Researcher: The target is an RNase III domain-containing protein from Agaricineae.

Target sequence: MQRSVVALIHSRDFSFALPPLTQRAWPMLCDDLDRERLEFLGDALIGSAISEILFHCRPNEGPGFYTNARMVLVANSTFAHLMQKVGLFELCGTAKKAGDAFETVLAAFHHEFGPQAFQTYLRKSFSPLIESVGSACDRYQCV

Starting nanobody, numbered sequentially along the chain: QVQLQESGGGLVQPGGSLRLSCAASGTMSRSFLQGWYRQAPGKERELVASIIFGVYTYYAESVEGRFTISRDNVKNTLYLQMNSLKPEDTAMYYCRDFFRKSWGQGTQVTVSS

This is the structural model for those sequences.
């Protein structure tokens, strides 16, 4: 699972972008406590959104598959590879810090634009990765 | 520990310009969220400008259009270009790394005739 996800992220066929933010995000992002609260919230929000996408895109799989796939997809190492893809990993320094940064930005996006925009963004951005975590490069279920 | 070093402050006349720099040392000096604060005598430290990933920027209303924050990722250096300086911009200026929760030592900017 993890090796195929990492390979896809770095392939020329995979594209990724961080979500938009406006000036409204800055009061929370620049407050130490609120930024930590955003990071905490983002961890749960991403896990929940990925779980929902797995449920809908892989209806023939079981909870064991969902648990293993989610563990790979929301790992700090996966977020670090996404940040590397967009050329921003060096600004974070470690996989943990890259994951924390990713969670914080996504939580701010959720806070500013709401849960539907958040789910839509994650579905668009993570669907190719979810397809790649299928067992042994299985056939595309959604085709 | 990461050390932040501000430079580029000084005495300047109203309408003048200064460019502040904030250098960070070591491989652990990189951060994705950084900013500039200022503190005038008898006032609280206030956020002037900040930047996320070298892309998302924020400016306080009092400096918008006059100040520009930027980052050189190769040199690992944060900049604040300050134009059209006013006496009310007189303060000690600090850079900050928000995720490391670290501050620089500050550089004085004085705007007077």
């Amino acid at each position: 699972m993890q090796r195929s996800v990492v390979a896809l992220i770095h392939s020329r066929d995979f594209s990724f972008a961080l979500p938009p933010l406006t000036q409204r995000a800055w009061p929370m992002l620049c407050d130490d406590l609120d930024r930590e609260r955003l990071e905490f919230l983002g961890d749960a929000l991403i896990g929940s959104a990925i779980s929902e996408i797995l449920f809908h895109c892989r209806p023939n799989e079981g909870p064991g598959f969902y648990t293993n796939a989610r563990m790979v997809l929301v790992a700090n190492s996966t977020f670090a590879h996404l940040m590397q893809k967009v050329g921003l990993f060096e600004l974070c320094g470690t996989a943990k810090k890259a994951g924390d940064a990713f969670e914080t930005v996504l939580a701010a996006f959720h806070h500013e634009f709401g849960p539907q925009a958040f789910q839509t963004y994650l579905r668009k951005s993570f669907s190719p990765l979810i397809e790649s975590v299928g067992s042994a490069c299985d056939r595309y279920q959604c085709v | 520990q990461v050390q932040l070093q501000e430079s580029g402050g000084g005495l300047v006349q109203p309408g003048g310009s200064l460019r502040l720099s904030c250098a960070a040392s070591g491989t652990m000096s990189r951060s994705f969220l950084q900013g500039w604060y200022r503190q005038a005598p008898g006032k609280e430290r206030e956020l002037v400008a900040s930047i996320i990933f070298g892309v998302y920027t924020y400016y306080a209303e009092s400096v918008e259009g006059r100040f520009t924050i930027s980052r050189d990722n190769v040199k690992n250096t944060l900049y604040l270009q300050m134009n059209s300086l006013k006496p009310e911009d007189t303060a000690m200026y600090y850079c900050r790394d928000f995720f490391r929760k670290s501050w620089g030592q500050g550089t004085q900017v004085t705007v007077s005739s």

Modeller: The structures are computed rather than measured, so every effect on binding is a prediction.

Researcher: Is the F53L mutant an improvement over the starting nanobody, our reference?

Modeller: No, it's predicted to be on par, so F53 stays. This CDR2 phenylalanine lies against a hydrophobic patch of the target formed by L18, M83, L88, L91, A101 and V105. The smaller leucine reaches only M83 and L88, while binder L33 picks up target R35. Partly covering the patch appears sufficient here.

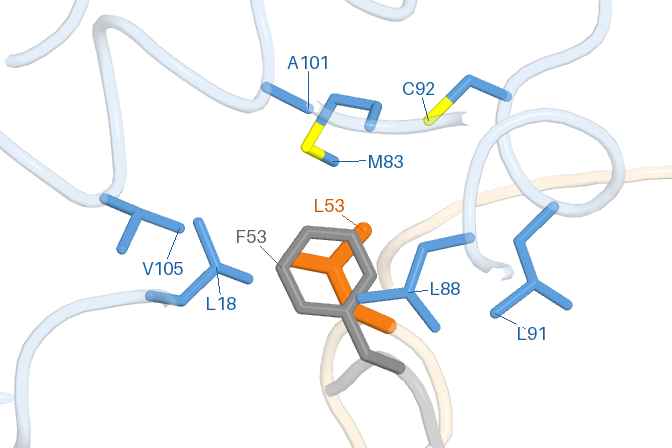
F53L near target L18, M83, L88 and L91, with the old side chain gray, the new one orange and target residues blue. In every panel, a dashed line is a polar contact in that particular model; the description keeps to bonds found in a majority of the models.

Researcher: Does Y59E hurt or help binding?

Modeller: It hurts in the prediction, and Y59 stays. This CDR2 tyrosine only grazes target Q23, and the glutamate mutant has no reliable pose, so the contacts don't explain the loss.

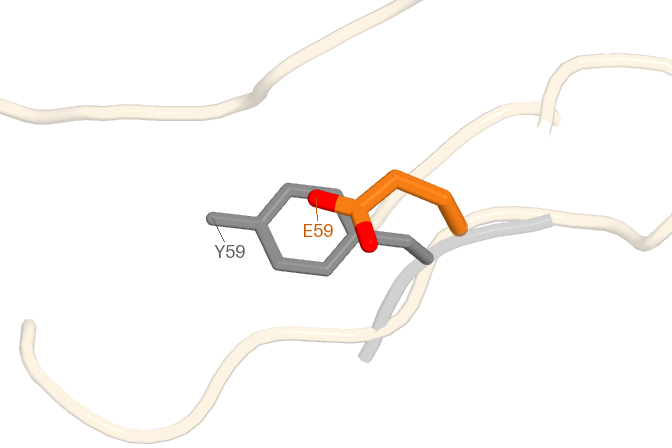
Y59E, with no target residue near enough to draw.

Researcher: Is R30S/R100N worse at binding than the reference?

Modeller: No, it's predicted to be better, and becomes the reference. In CDR1, R30 rests against target E90 and L91, whereas serine just brushes L91, C92 and K97. CDR3 position 100 makes no lasting contact either way. Removing positive charge near target K97 might help, but neither mutation can be credited separately.

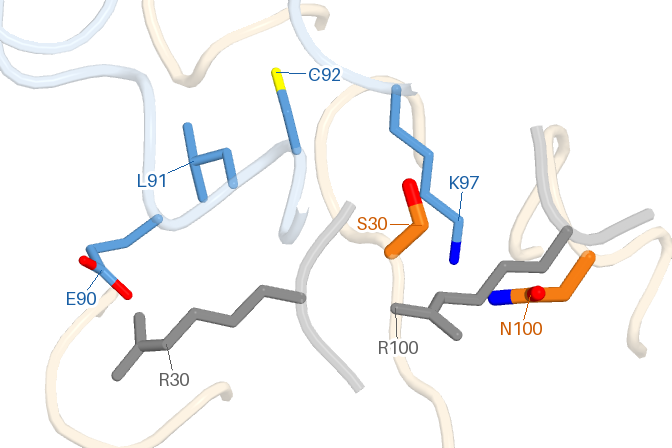
R30S/R100N with target E90, L91, C92 and K97.

Researcher: How would you categorise G54N: affinity-enhancing, affinity-reducing or affinity-neutral?

Modeller: Affinity-enhancing, as modelled, so it carries forward. Glycine and asparagine at this CDR2 position both only skim target L91. Next door, binder V55 gains packing on target L88, while F53 loses target V105. Replacing a flexible glycine may settle the loop differently against the hydrophobic patch.

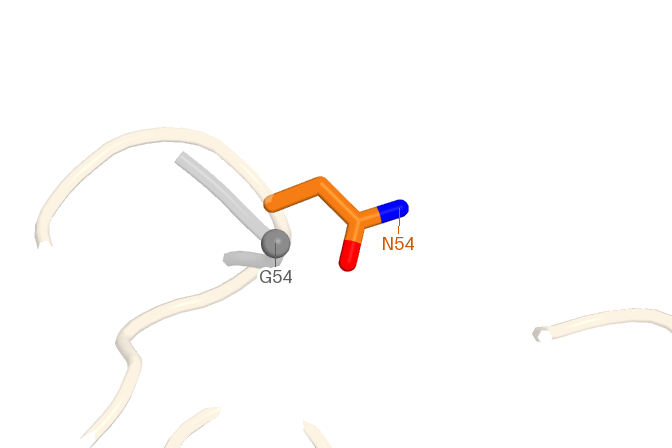
G54N, with no target residue within drawing range.

Researcher: Does V55A/Y58S improve on that reference?

Modeller: No, it's a large predicted step backward, and is dropped. Both mutations shrink CDR2 side chains. Alanine gives up valine's contact with target L88. Y58 lies against target Q23 and W26; serine hydrogen-bonds to Q23 and still touches W26, but offers far less surface. Binder L33 also loses W26, and binder Y56 loses target L18. The new hydrogen bond seems a poor exchange for that packing.

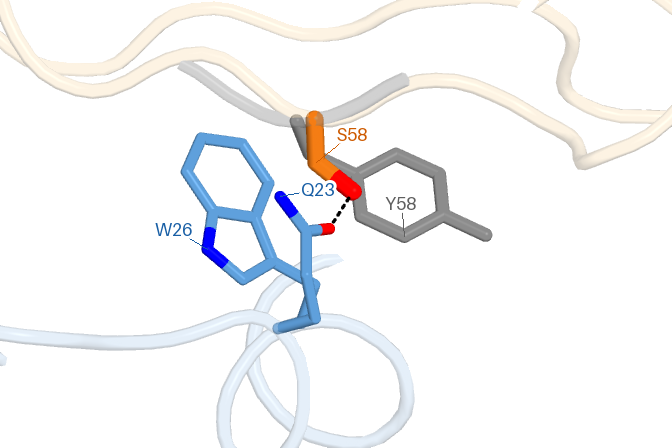
Y58S beside target Q23 and W26.

Researcher: Does S29R/K101N help or hurt?

Modeller: It's expected to hurt, so the reference stands. CDR1 position 29 stays marginal, its light contacts shifting from target L91, C92 and K97 to E90 and G93. In CDR3, K101 packs against target D32 and forms a salt bridge with E36, and the short, neutral asparagine does neither. Binder V55 and Y58 lose contacts too. The missing charge pair is a plausible cause, though it isn't isolated.

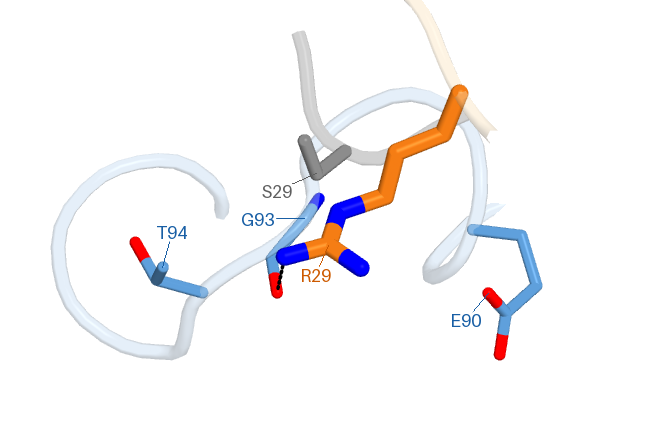
S29R near target E90, G93 and T94, with the old binder laid onto the new pose.

Researcher: Does I52M/Y56W bind worse than the reference?

Modeller: Yes, worse by prediction, and neither is kept. In CDR2, methionine preserves I52's contact with target W26 and adds V105. Y56 fits among target L18, P19, P20, L21, W26 and V105 and hydrogen-bonds to the P19 backbone. Tryptophan retains only L18, L21 and W26, without that bond, and binder F53 and V55 shed contacts. A larger ring probably cannot replace tyrosine's shape and hydroxyl, though methionine may share the blame.

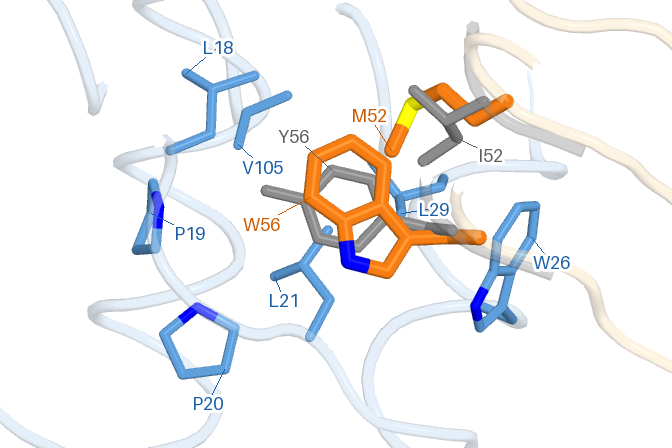
I52M/Y56W with target L18, P19, P20, L21, W26 and V105.

Researcher: Which affinity category does M28G fall into?

Modeller: Affinity-neutral in the models, so the reference is unchanged. This CDR1 methionine has no persistent contact, and glycine only grazes target K97. Binder F98 gains packing on target R35, without a clear benefit. The methionine side chain looks dispensable.

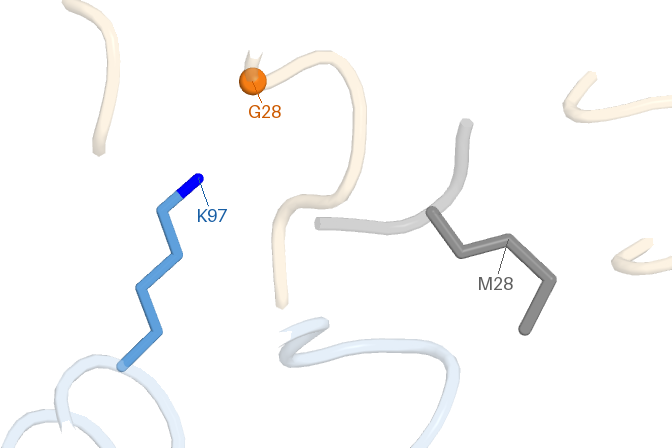
M28G beside target K97, with the old binder superposed on the new pose.

Researcher: Is F53M/K101R an improvement?

Modeller: No, it's a predicted step backward, and is set aside. Methionine keeps F53's contacts with target L18, M83 and L88 but loses L91 and C92. Arginine keeps the salt bridge to target E36 and adds one to D32, yet comes close to the positive target R35. Repulsion could offset the added attraction. Since leucine is tolerated at binder position 53, losing the ring is not obviously the cause.

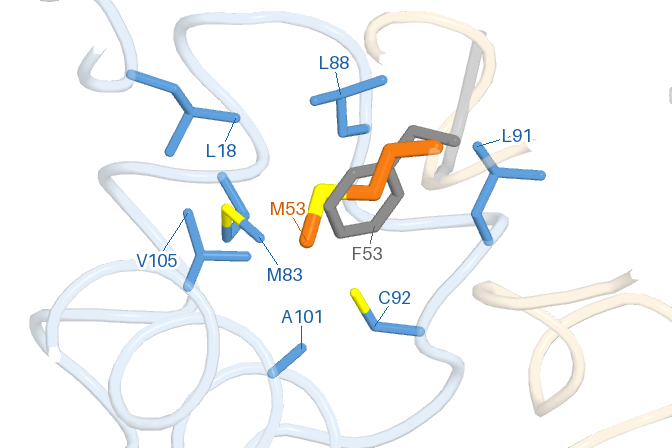
F53M with target L18, M83, L88, L91 and C92.

Researcher: What does M28G/F99Y do to binding, help or hurt?

Modeller: It's predicted to help, and this mutant becomes the reference. In CDR3, tyrosine retains F99's packing on target K97 and adds both packing and a hydrogen bond with D100, whose carboxylate suits a hydroxyl. Binder G28 and S30 now hydrogen-bond to target K97 through the backbone. M28G alone is neutral, which points to F99Y, possibly in cooperation with the glycine.

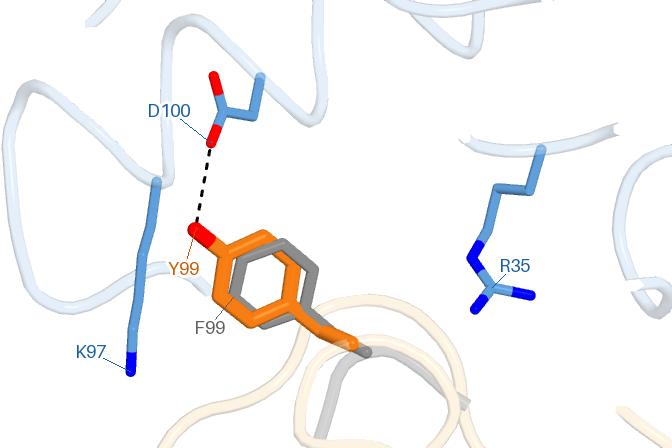
F99Y with target R35, K97 and D100.

Researcher: Is Y58D worse than the new reference?

Modeller: Yes, far worse in the prediction, so Y58 stays. Aspartate still touches target W26 but loses Q23. Binder T57 also loses its backbone hydrogen bond to Q23, and binder L33 comes off W26. This single mutation suggests that tyrosine's broad ring supports the surrounding interface, which a small charged group cannot do.

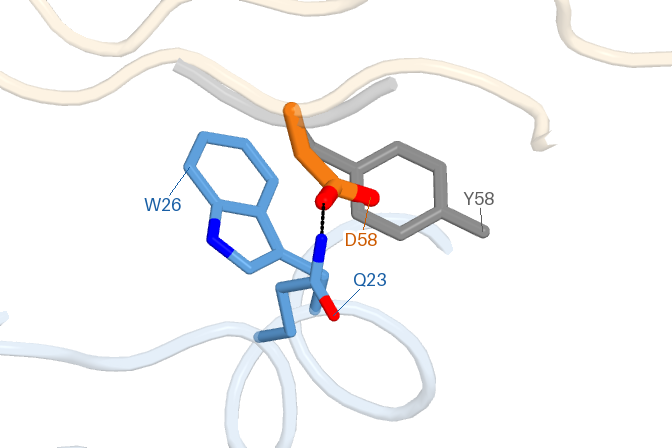
Y58D next to target Q23 and W26.

Researcher: How do you classify the effect of S30G/L33E on affinity?

Modeller: Affinity-reducing, as computed, and it is not kept. In CDR1, glycine preserves the backbone bond to target K97 but loses serine's hydrogen bond to the E90 backbone. L33 packs against target W26 and L29; glutamate keeps L29 and forms a salt bridge with R35, but leaves W26. The charge pair apparently fails to repay the losses, which can't be apportioned between the mutations.

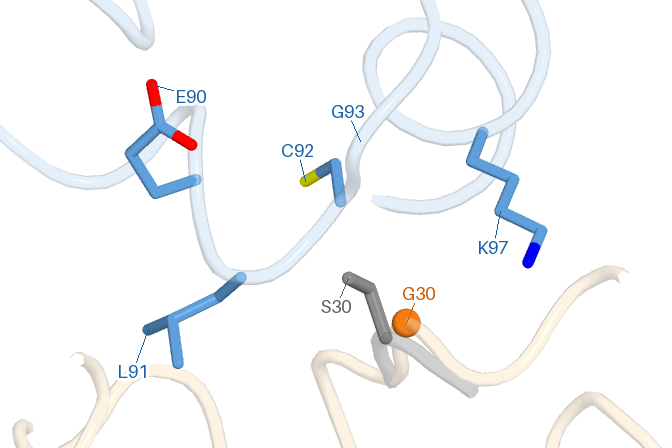
S30G with target E90, L91, C92, G93 and K97.

Researcher: Is S30N better than the reference?

Modeller: No, the prediction puts it on par, and S30 stays. Asparagine reproduces serine's hydrogen bonds to the target's E90 backbone and K97, and adds packing on G93. Either small polar side chain seems to serve.

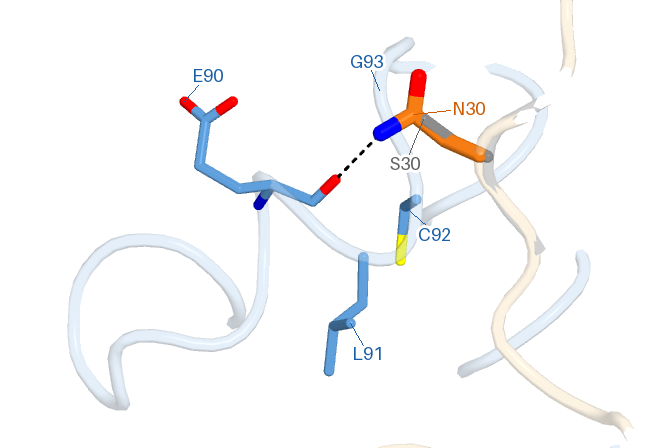
S30N with target E90, L91, C92 and G93.

Researcher: Would L33K/Y58S hurt or help?

Modeller: It's predicted to hurt greatly, and is discarded. In the reference, L33 packs on target W26 and L29, and Y58 on Q23 and W26. The mutant has no dependable pose, so its contacts are unknown. Both mutations remove hydrophobic partners of W26, and the result matches the other mutants lacking Y58, so lysine's own effect is unclear.

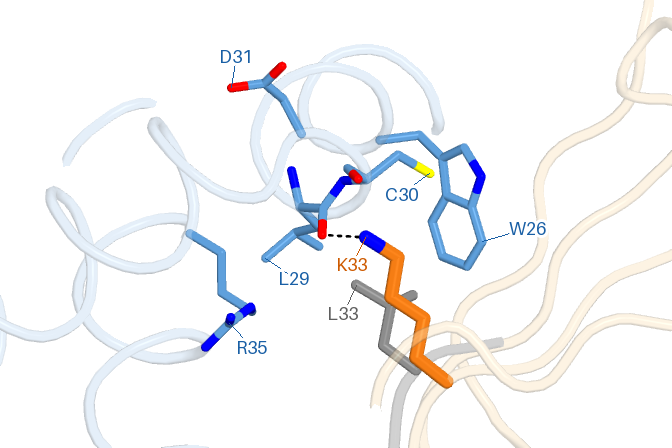
L33K near target W26, L29, C30, D31 and R35.

Researcher: Does Y56I bind worse?

Modeller: Yes, far worse as modelled, so Y56 is retained. Isoleucine touches only target W26, giving up L18, P20, L21, V105 and the hydrogen bond to the P19 backbone. Binder S30, F53 and V55 also lose contacts, although F53 regains target V105. Hydrophobicity alone seems insufficient: the site appears to need tyrosine's reach and hydroxyl.

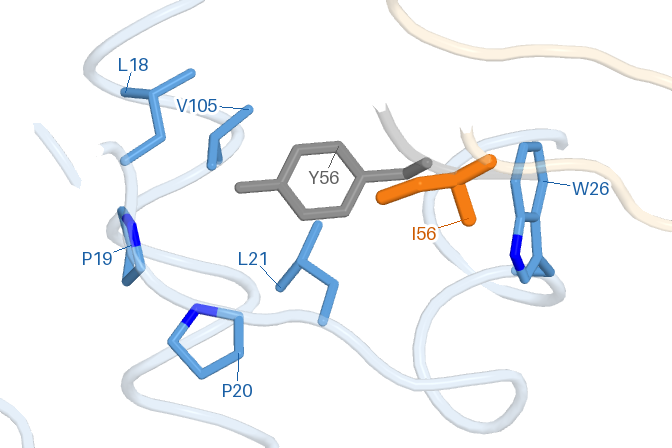
Y56I with target L18, P19, P20, L21, W26 and V105.

Researcher: Is Y56H/F98L affinity-enhancing, affinity-reducing or neutral?

Modeller: Affinity-reducing, by prediction, and the reference holds. Histidine is aromatic but shorter than tyrosine, and it too keeps only target W26. In CDR3, leucine preserves F98's packing on target C30 and backbone bond to R35, but no longer packs against R35. The losses at binder position 56 fit the earlier pattern, though F98L may contribute.

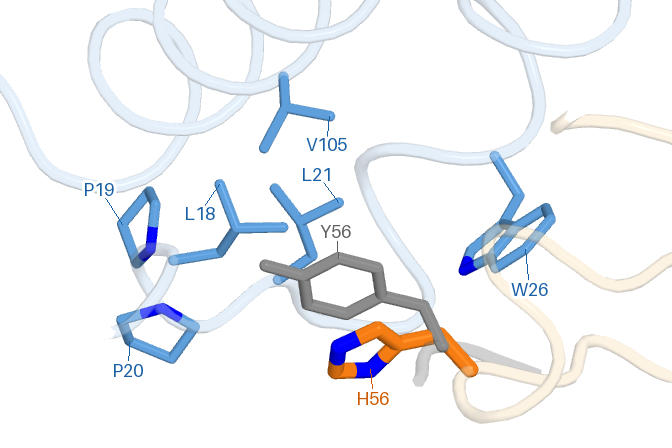
Y56H with target L18, P19, P20, L21, W26 and V105.

Researcher: Does F32Y/Q34M improve on the reference?

Modeller: Yes, it's a predicted improvement, and both carry forward. In CDR1, tyrosine packs on target A101 as phenylalanine does, and restores a backbone-to-backbone hydrogen bond with target L91 seen in the starting design. That bond doesn't involve the new hydroxyl. Neither glutamine nor methionine at binder position 34 makes a stable contact. A subtle change in loop position is possible, but I can't assign it to either mutation.

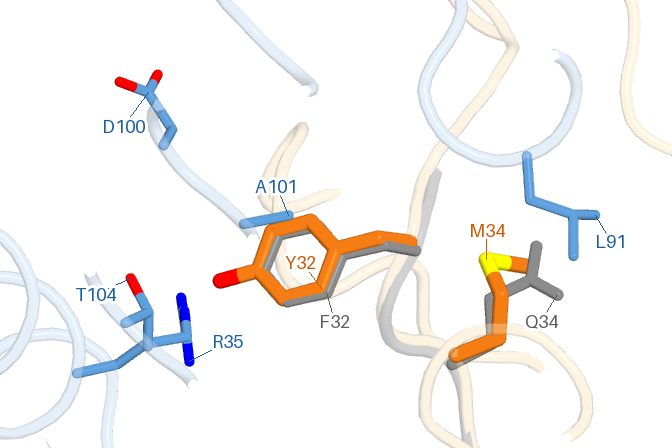
F32Y/Q34M with target R35, L91, D100, A101 and T104.

Researcher: Does Y32W/S50D help or hurt?

Modeller: It hurts substantially in the prediction, and is rejected. Tryptophan keeps tyrosine's contacts and adds target R35 and T104. In CDR2, aspartate touches target W26 as serine does, but binder L33 loses W26. Placing a charge against that ring may be costly, or tryptophan may crowd its neighbours. Either way, the added contacts don't bring a better result.

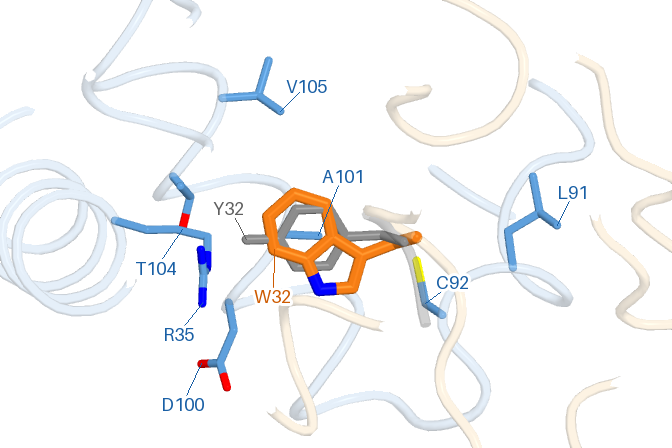
Y32W with target R35, L91, A101 and T104.

Researcher: Which design is best overall?

Modeller: The one carrying M28G/R30S/F32Y/Q34M/G54N/F99Y/R100N. It is predicted to bind far better than the start, with a confidently modelled interface.

Final sequence: QVQLQESGGGLVQPGGSLRLSCAASGTGSSSYLMGWYRQAPGKERELVASIIFNVYTYYAESVEGRFTISRDNVKNTLYLQMNSLKPEDTAMYYCRDFYNKSWGQGTQVTVSS

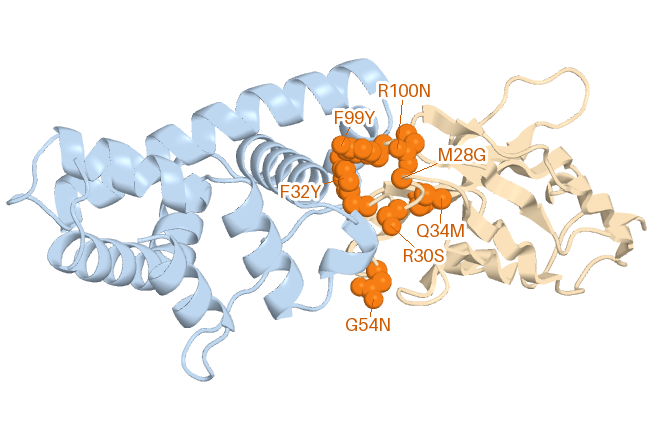
The final complex, with the target pale blue, the binder pale orange and side chains that differ from the start as orange spheres.

Researcher: What does this target want from a binder?

Modeller: Above all, the predictions favor tyrosines at binder positions 56 and 58. Y56 spans the target's L18 to L21 loop and bonds to the P19 backbone, while Y58 covers target Q23 and W26. Binder L33, S50 and I52 complete an uncharged surround for W26. Binder F53 and V55 supply hydrophobic packing around target L88, with leucine tolerated at 53 and asparagine favored over glycine at 54.

In CDR1, the models favor a small polar residue at 30, backbone bonds to target K97 and L91, and tyrosine at 32, alongside M34. In CDR3, they favor F98 against target C30 and R35, Y99 bonding to target D100, and the positive R96 and K101 facing target D32 and E36.

They argue against replacing either key tyrosine, introducing glutamate at binder position 59, or, less certainly because those mutations come in pairs, changing K101 or putting charges beside target W26. An extra salt bridge or hydrogen bond is unlikely to pay when it costs established packing.